# Design review: a nanobody against the ribosomal processing protease Prp

The nanobody covers a surface of the ribosomal processing cysteine protease Prp (Terrabacteria group) where a helix runs beside a set of strands. Hydrophobic side chains from both make up much of the site, with charged loops at its margins.

Target sequence: MIRVEIKKNHIKISGHAMFDEYGKDIVCAAVSAIVTTSINGILRIDEKAINYKVSKDELSIDILKDDHVTDVLILNMISLLKDLEKQYSKNIKVNEEV

Starting nanobody: EVQLVESGGGLVQPGGSLRLSCAASGFTFSKHFMGWFRQAPGQEREFVAAISQDGDYTDYSDSAEGRFTISRDNAKNTVYLQMNSLKPEDTGVYFCARFIRMFGIRLAAVWGQGTQVTVSS

Here is the predicted structure of the unmutated complex.
């Protein structure tokens, strides 16, 4: 199961032992495409807007700037992840704290 | 502009060692996941090794595990690949890459021009 944990300036995406097992899960592929597109798009506009970190079991994003473009792109990423959750609730869970 | 320049390739005997270097410029190096790929003639470019931004997570292909070591020096904007116990099967062009890795998928790659490694039998 993929878990998305959203805090004010920090997003964590993790999967139990599944980050390295590609090829059988269309939800993993969709999450990877959504998140990668968002990170790459933001960094191409402003390298200082976010940091991201990859470890064995998770990818995390720190939001470093309070600007409109970064906010919109992060909200778009979250919206698409929530759309996936609605269709694949057994494969992905999105938990948002305000 | 983003540039990745590989060096350190050459001709080596089986069982020998090489150390590849990749000098990065045009972006904030310490903020990016880096890695090495290789391509033999007529083959697809294949993953060799990857290293996280601060070096605390590394990943290797099955063929590289135990023989190759990826490292980085963020003060020098350089990523390295130490290759030991080289085999003829390791022959190919080695590319430095900046990419985003998630769930075993590596996207948004920026590539260097590559450095030739030849292991003669």
């Amino acid at each position: 199961m993929i878990r998305v944990e959203i805090k004010k300036n920090h997003i964590k995406i993790s999967g139990h032992a599944m980050f390295d097992e590609y090829g059988k899960d269309i939800v993993c592929a969709a999450v990877s495409a959504i998140v990668t597109t968002s990170i790459n798009g933001i960094l191409r506009i402003d390298e200082k807007a976010i940091n991201y970190k990859v470890s064995k079991d998770e990818l995390s994003i720190d939001i470093l700037k309070d600007d409109h473009v970064t906010d919109v792109l992060i909200l778009n990423m979250i919206s698409l992840l929530k759309d996936l959750e609605k269709q694949y609730s057994k494969n992905i869970k999105v938990n948002e704290e305000v | 502009e983003v540039q990745l320049v590989e060096s350190g390739g050459g001709l080596v005997q089986p069982g020998g060692s090489l150390r590849l270097s990749c000098a990065a410029s045009g972006f904030t190096f310490s903020k990016h996941f880096m890695g090495w790929f290789r391509q033999a003639p007529g083959q697809e470019r294949e993953f060799v090794a990857a290293i996280s931004q601060d070096g605390d997570y590394t990943d290797y292909s099955d063929s590289a595990e135990g023989r190759f070591t990826i490292s980085r020096d963020n003060a020098k904007n350089t990523v390295y690949l130490q290759m030991n116990s080289l085999k003829p099967e390791d022959t190919g062009v080695y590319f430095c890459a900046r990419f985003i890795r998630m769930f075993g998928i590596r996207l948004a790659a920026v590539w260097g021009q590559g450095t030739q490694v030849t292991v003669s039998s």

All structures and binding effects here are computed predictions, with no experimental measurement behind them. Residues are numbered sequentially along each chain, not by an antibody scheme.

In the starting design, CDR3 lies along the target helix from Cys28 to Asn40, CDR2 meets target residues Tyr52 to Lys56, and CDR1 reaches target Glu47. Each candidate is made from, and compared with, the best design so far, called the working design. Edited residues always belong to the binder.

## Thr28 to Tyr and Phe103 to Tyr

Thr28 in CDR1 hydrogen-bonds to target Glu47, while Phe103 in CDR3 rests against target Ile2, Cys28 and Val31. The predicted effect is strongly negative. The candidate has no reliable placement on the target. Burying a hydroxyl among the nonpolar neighbors of Phe103 may be costly, but either edit could be responsible.

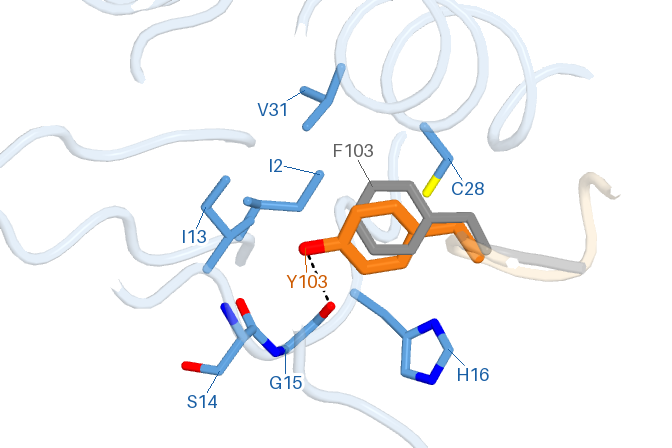
Phe103 to Tyr, with the old side chain in gray, the new one in orange and target residues, including Ile2, Cys28 and Val31, in blue. Here and below, any dashes link polar atoms that lie close in one sampled model; the discussion ignores those that don't recur across predictions.

## His32 to Tyr and Ala109 to Asn

His32 in CDR1 grazes target Leu43, Glu47 and Tyr52, and Ala109 in CDR3 has no consistent partner. Together the edits are expected to hurt badly, and the binding geometry becomes uncertain. Both add bulk, although such sparse original contacts do not explain the loss.

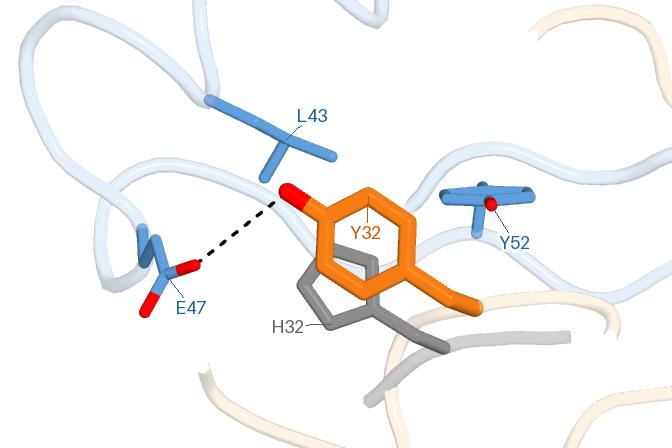
His32 to Tyr beside target Leu43, Glu47 and Tyr52.

## Thr28 to Arg and Ile105 to Ser

Thr28 engages target Glu47 through hydrogen bonds, and Ile105 in CDR3 leans on target Ala29 and Ser32. The modelled interaction gets stronger, and both edits enter the working design.

Arg28 keeps the backbone hydrogen bond to target Glu47 and adds a salt bridge to it. It also lies against target Lys48 and hydrogen-bonds to target Asn51 and the backbone of Glu47 and Ile50. Ser105 only brushes target Ser32. Elsewhere, binder His32 gains a hydrogen bond to target Glu47, binder Lys31 loses its hydrogen bonds, and binder Ile100 leaves target Asn40. Arginine's reach and charge plausibly suit this loop, though neither edit is tested alone.

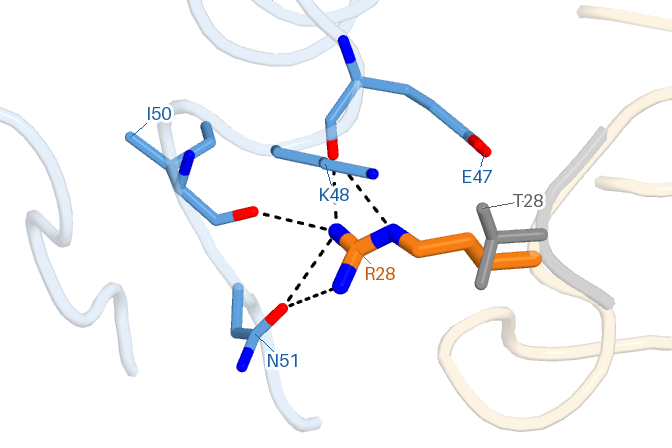
Thr28 to Arg with target Glu47, Lys48, Ile50 and Asn51.

## Lys31 to Gln

Lys31 in CDR1 now rests against target Asn51. With glutamine, the modelled interaction gets much weaker. Gln31 makes only glancing contact with target Asn51 and Tyr52, and binder Arg28 loses contacts with target Glu47, Lys48 and Ile50. The lysine may therefore help hold CDR1 in position.

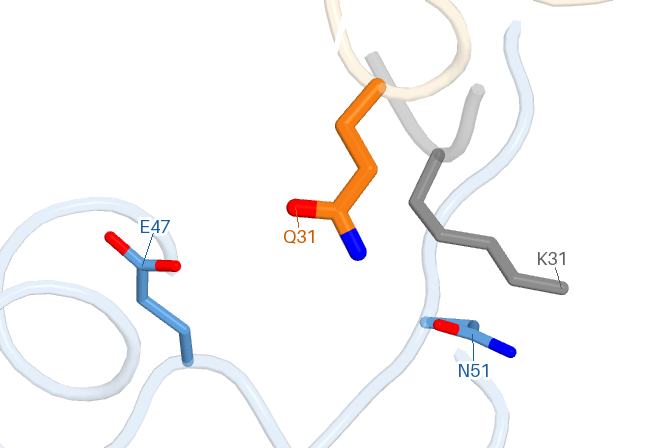
Lys31 to Gln near target Glu47 and Asn51.

## Met102 to Asp and Leu107 to Thr

In CDR3, Met102 sits among target Ile13, Ser32, Val35 and Leu59, and Leu107 covers target Thr36. This pair has a large negative predicted effect. No dependable complex emerges. Placing a carboxylate in a mostly hydrophobic pocket is a likely cost, and the smaller threonine may add to it.

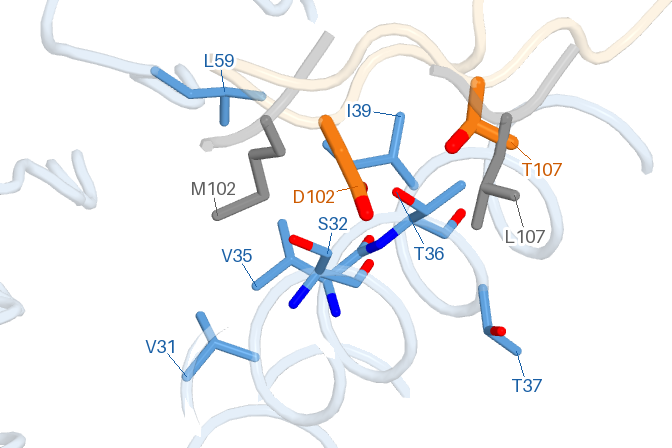
Met102 to Asp and Leu107 to Thr, laid onto the earlier design's pose, with target Ser32, Val35, Thr36 and Leu59.

## Tyr57 to Met

Tyr57 in CDR2 lies across target Ser55 and Lys56. Methionine is expected to hurt considerably, and it leaves the nanobody's position unresolved. A flexible chain probably cannot replace the broad, flat face of the ring.

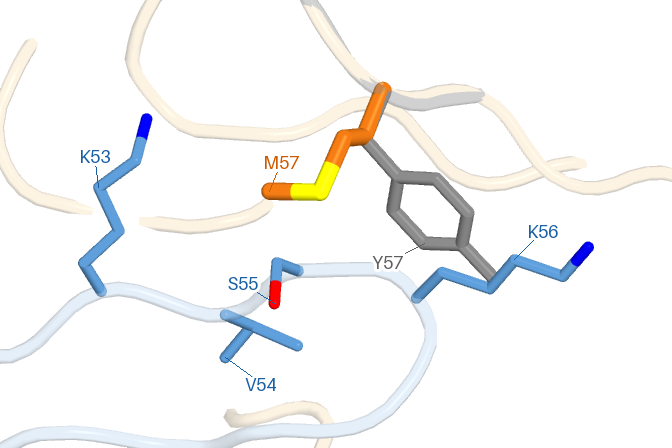
Tyr57 to Met, overlaid on the earlier design's pose, beside target Lys53 to Lys56.

## Ile100 to Gly and Leu107 to Ile

Ile100 in CDR3 fits against target Thr36, Ile39 and Tyr52, sharing Thr36 with binder Leu107. The modelled interaction weakens sharply, with no trustworthy arrangement of the chains. Glycine removes a side chain that bridges helix and strand and may loosen the loop, but its share cannot be separated from that of Ile107.

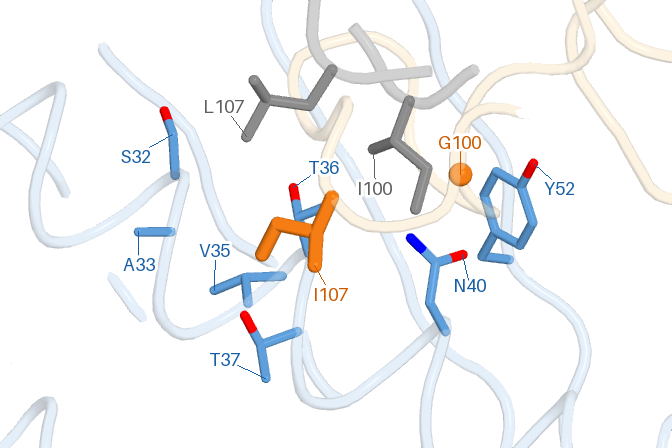
Ile100 to Gly and Leu107 to Ile, placed on the earlier design's pose, with target Thr36, Asn40 and Tyr52.

## Tyr57 to Gln

This edit puts an amide in place of the ring that contacts target Ser55 and Lys56. Its predicted effect is strongly negative, and the new contacts cannot be assigned with confidence. With both a polar and a nonpolar replacement faring poorly, tyrosine's shape seems important.

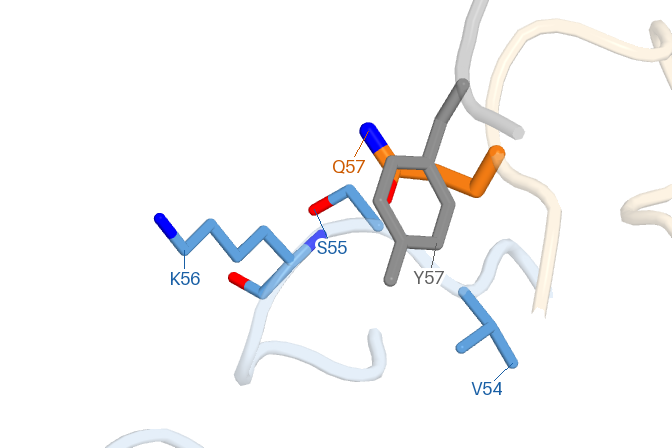
Tyr57 to Gln next to target Val54, Ser55 and Lys56.

## Ile100 to His

Ile100 offers an aliphatic surface to target Thr36, Ile39 and Tyr52. Histidine makes the modelled interaction far weaker. The candidate finds no convincing fit, perhaps because a flat, polar ring matches this space poorly. As a lone edit, it shows that the position matters in its own right.

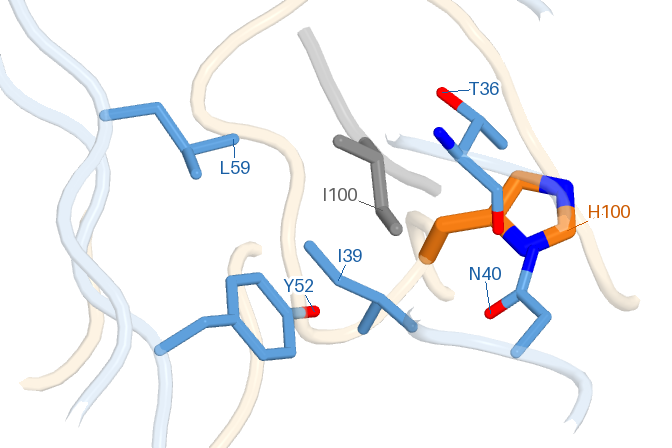
Ile100 to His, superimposed on the earlier design's pose, among target Thr36, Ile39 and Tyr52.

## Phe99 to Val

Phe99, near the start of CDR3, only skims target Tyr52. Valine is expected to hurt greatly, and the docking becomes unreliable. Direct contacts do not account for this; the ring may support the binder's own loop.

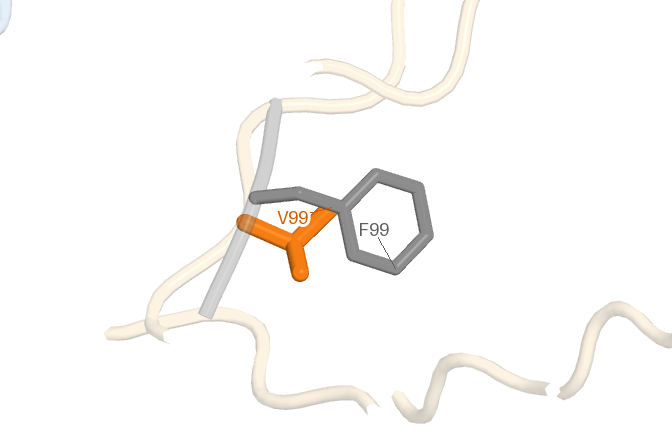
Phe99 to Val, with no target residue close enough to be drawn.

## Phe27 to Gln

Phe27 in CDR1 has marginal contact with target Glu47. The predicted effect is large and negative, with no well-defined bound position. A phenylalanine here commonly tucks into an antibody domain and anchors CDR1, so lost internal support is a reasonable guess.

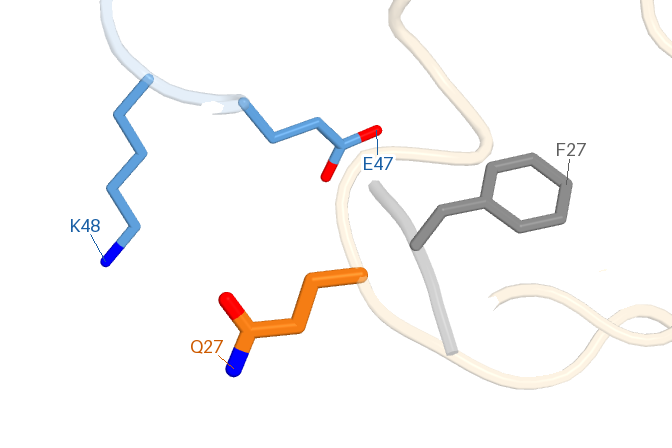
Phe27 to Gln, laid onto the earlier design's pose, near target Glu47 and Lys48.

## Ser52 to Met and Met102 to Leu

Ser52 in CDR2 lightly touches target Val54, while Met102 occupies the pocket of target Ile13, Ser32, Val35 and Leu59. In combination, the edits weaken the modelled interaction markedly.

Leu102 stays in the pocket, exchanging target Ile13 for Met18 and Val31. Binder Met52, Phe33, Tyr57 and Arg101 all pick up target Phe19. Meanwhile, binder Arg28 loses its packing against target Glu47 and Lys48, and binder His32 loses its hydrogen bond to that glutamate. The new contacts appear to come with a rearrangement that costs more than they return.

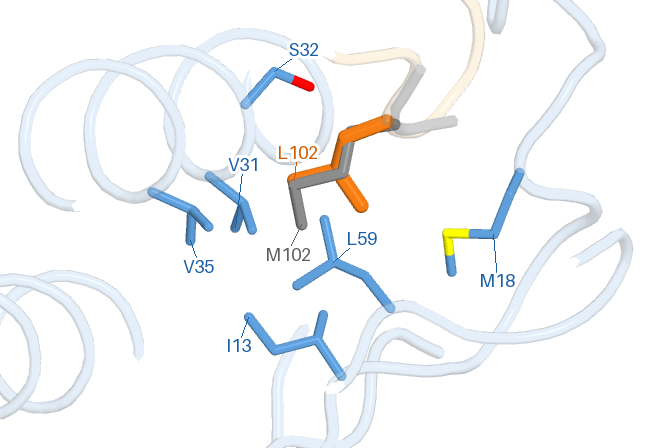
Met102 to Leu with target Ile13, Met18, Val31, Ser32, Val35 and Leu59.

## Ala109 to Gly

In the working design, Ala109 just reaches target Asn40. The predicted effect is neutral, and alanine stays. Gly109 has no persistent target contact, which suggests that the methyl group contributes little.

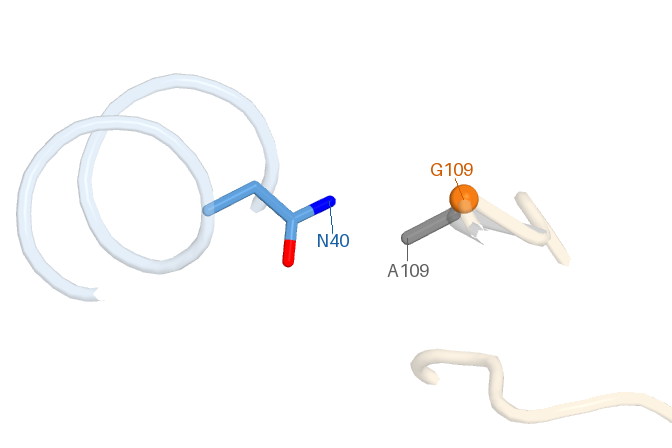
Ala109 to Gly beside target Asn40.

## Met102 to Leu

Met102 contacts target Ile13, Val35 and Leu59 and makes a backbone hydrogen bond to target Ser32. On its own, leucine is expected to help, and it joins the working design.

Leu102 retains these contacts and adds target Val31, although binder Arg28 loses its salt bridge to target Glu47. A branched, less flexible side chain may fill the pocket more efficiently. The earlier paired loss now points to Ser52 to Met, either alone or through its interplay with leucine.

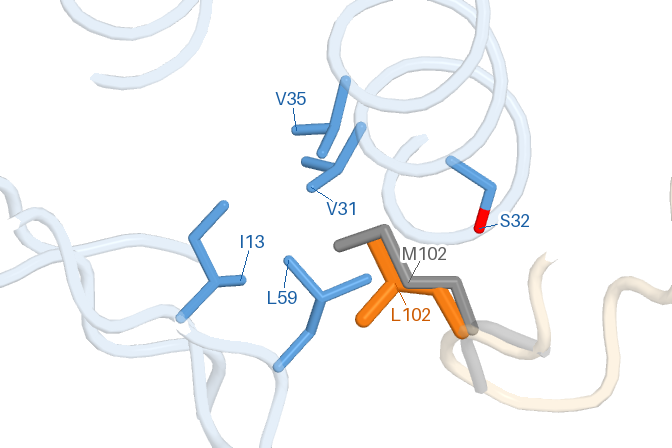
Met102 to Leu among target Ile13, Val31, Ser32, Val35 and Leu59.

## Arg101 to Gln

Arg101 in CDR3 forms a salt bridge with target Asp20 in the starting design, but now only grazes target Val54, Lys56 and Leu59. The modelled interaction gets much stronger, and the edit is carried forward.

Gln101 merely brushes target Val54 and Leu59, so new contacts do not explain the gain. Removing a positive charge near target Lys56 and hydrophobic side chains may ease repulsion or the cost of shedding water.

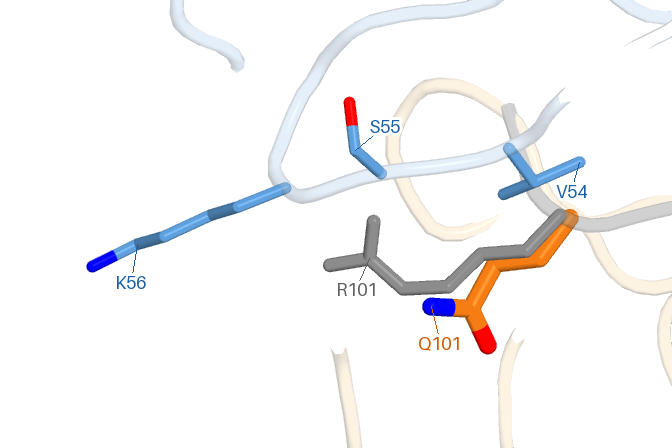
Arg101 to Gln near target Val54, Ser55 and Lys56.

## Ile100 to Met and Leu102 to Ile

Ile100 meets target Thr36, Ile39 and Tyr52, while Leu102 now sits against target Ser32 and Val35. These edits are expected to hurt substantially.

Met100 keeps the same partners. Ile102 touches target Ser32 and Leu59 but loses Val35 and the backbone hydrogen bond. Binder Arg28 and His32 also lose packing against target Lys48 and Tyr52, respectively. Both replacements are hydrophobic, so shape probably matters at one or both positions.

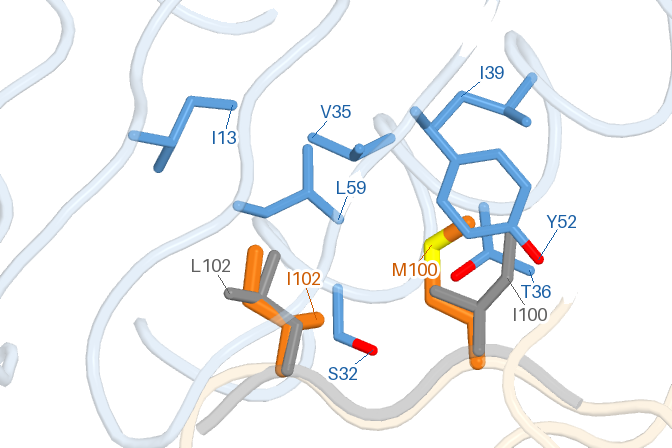
Leu102 to Ile and Ile100 to Met with target Ser32, Val35, Thr36, Ile39, Tyr52 and Leu59.

## Gln53 to Trp

Gln53 in CDR2 hydrogen-bonds to the backbone of target Tyr52. For tryptophan, the predicted effect is heavily negative, and the complex is poorly determined. The bulky indole probably cannot reproduce that bond and may crowd the strand.

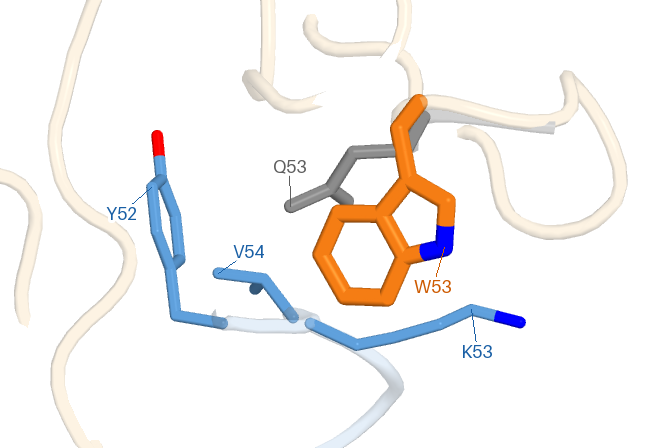
Gln53 to Trp, overlaid on the earlier design's pose, beside target Tyr52, Lys53 and Val54.

## The design with Arg28, Gln101, Leu102 and Ser105

The best design overall combines Thr28 to Arg, Arg101 to Gln, Met102 to Leu and Ile105 to Ser. Its modelled interaction is much stronger than that of the starting design, and its interface is confidently predicted.

Final sequence: EVQLVESGGGLVQPGGSLRLSCAASGFRFSKHFMGWFRQAPGQEREFVAAISQDGDYTDYSDSAEGRFTISRDNAKNTVYLQMNSLKPEDTGVYFCARFIQLFGSRLAAVWGQGTQVTVSS

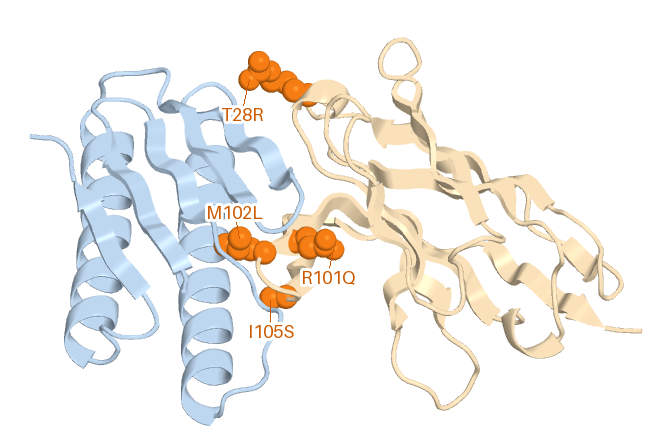
The whole final complex, with the target in pale blue, the binder in pale orange and side chains that differ from the start as orange spheres.

## What this target wants from a binder

The predictions favor a closely fitted hydrophobic CDR3. Ile100 spans target Thr36, Ile39 and Tyr52, and Leu102 meets target Val35 while making a backbone hydrogen bond to target Ser32. Phe103 fills the region around target Ile2, Ile13, Cys28 and Val31, and Leu107 covers target Thr36. At binder position 101, neutral glutamine is much preferred to arginine.

Around this core, the favored CDR2 has Gln53 bonding to the target backbone, acidic Asp54 paired with target Lys53, and aromatic Tyr57 over target Ser55 and Lys56. In CDR1, the long Arg28, introduced together with Ser105, lies along target Glu47 and Lys48, while binder His32 and Phe33 engage the target strand at Tyr52 and Val54.

The predictions also favor keeping binder Phe27, Lys31 and Phe99, despite their modest contacts. They argue against polar or charged replacements at the hydrophobic CDR3 positions, added bulk at binder positions 52 and 53, flexible chains in place of Tyr57, and treating hydrophobic side chains as interchangeable.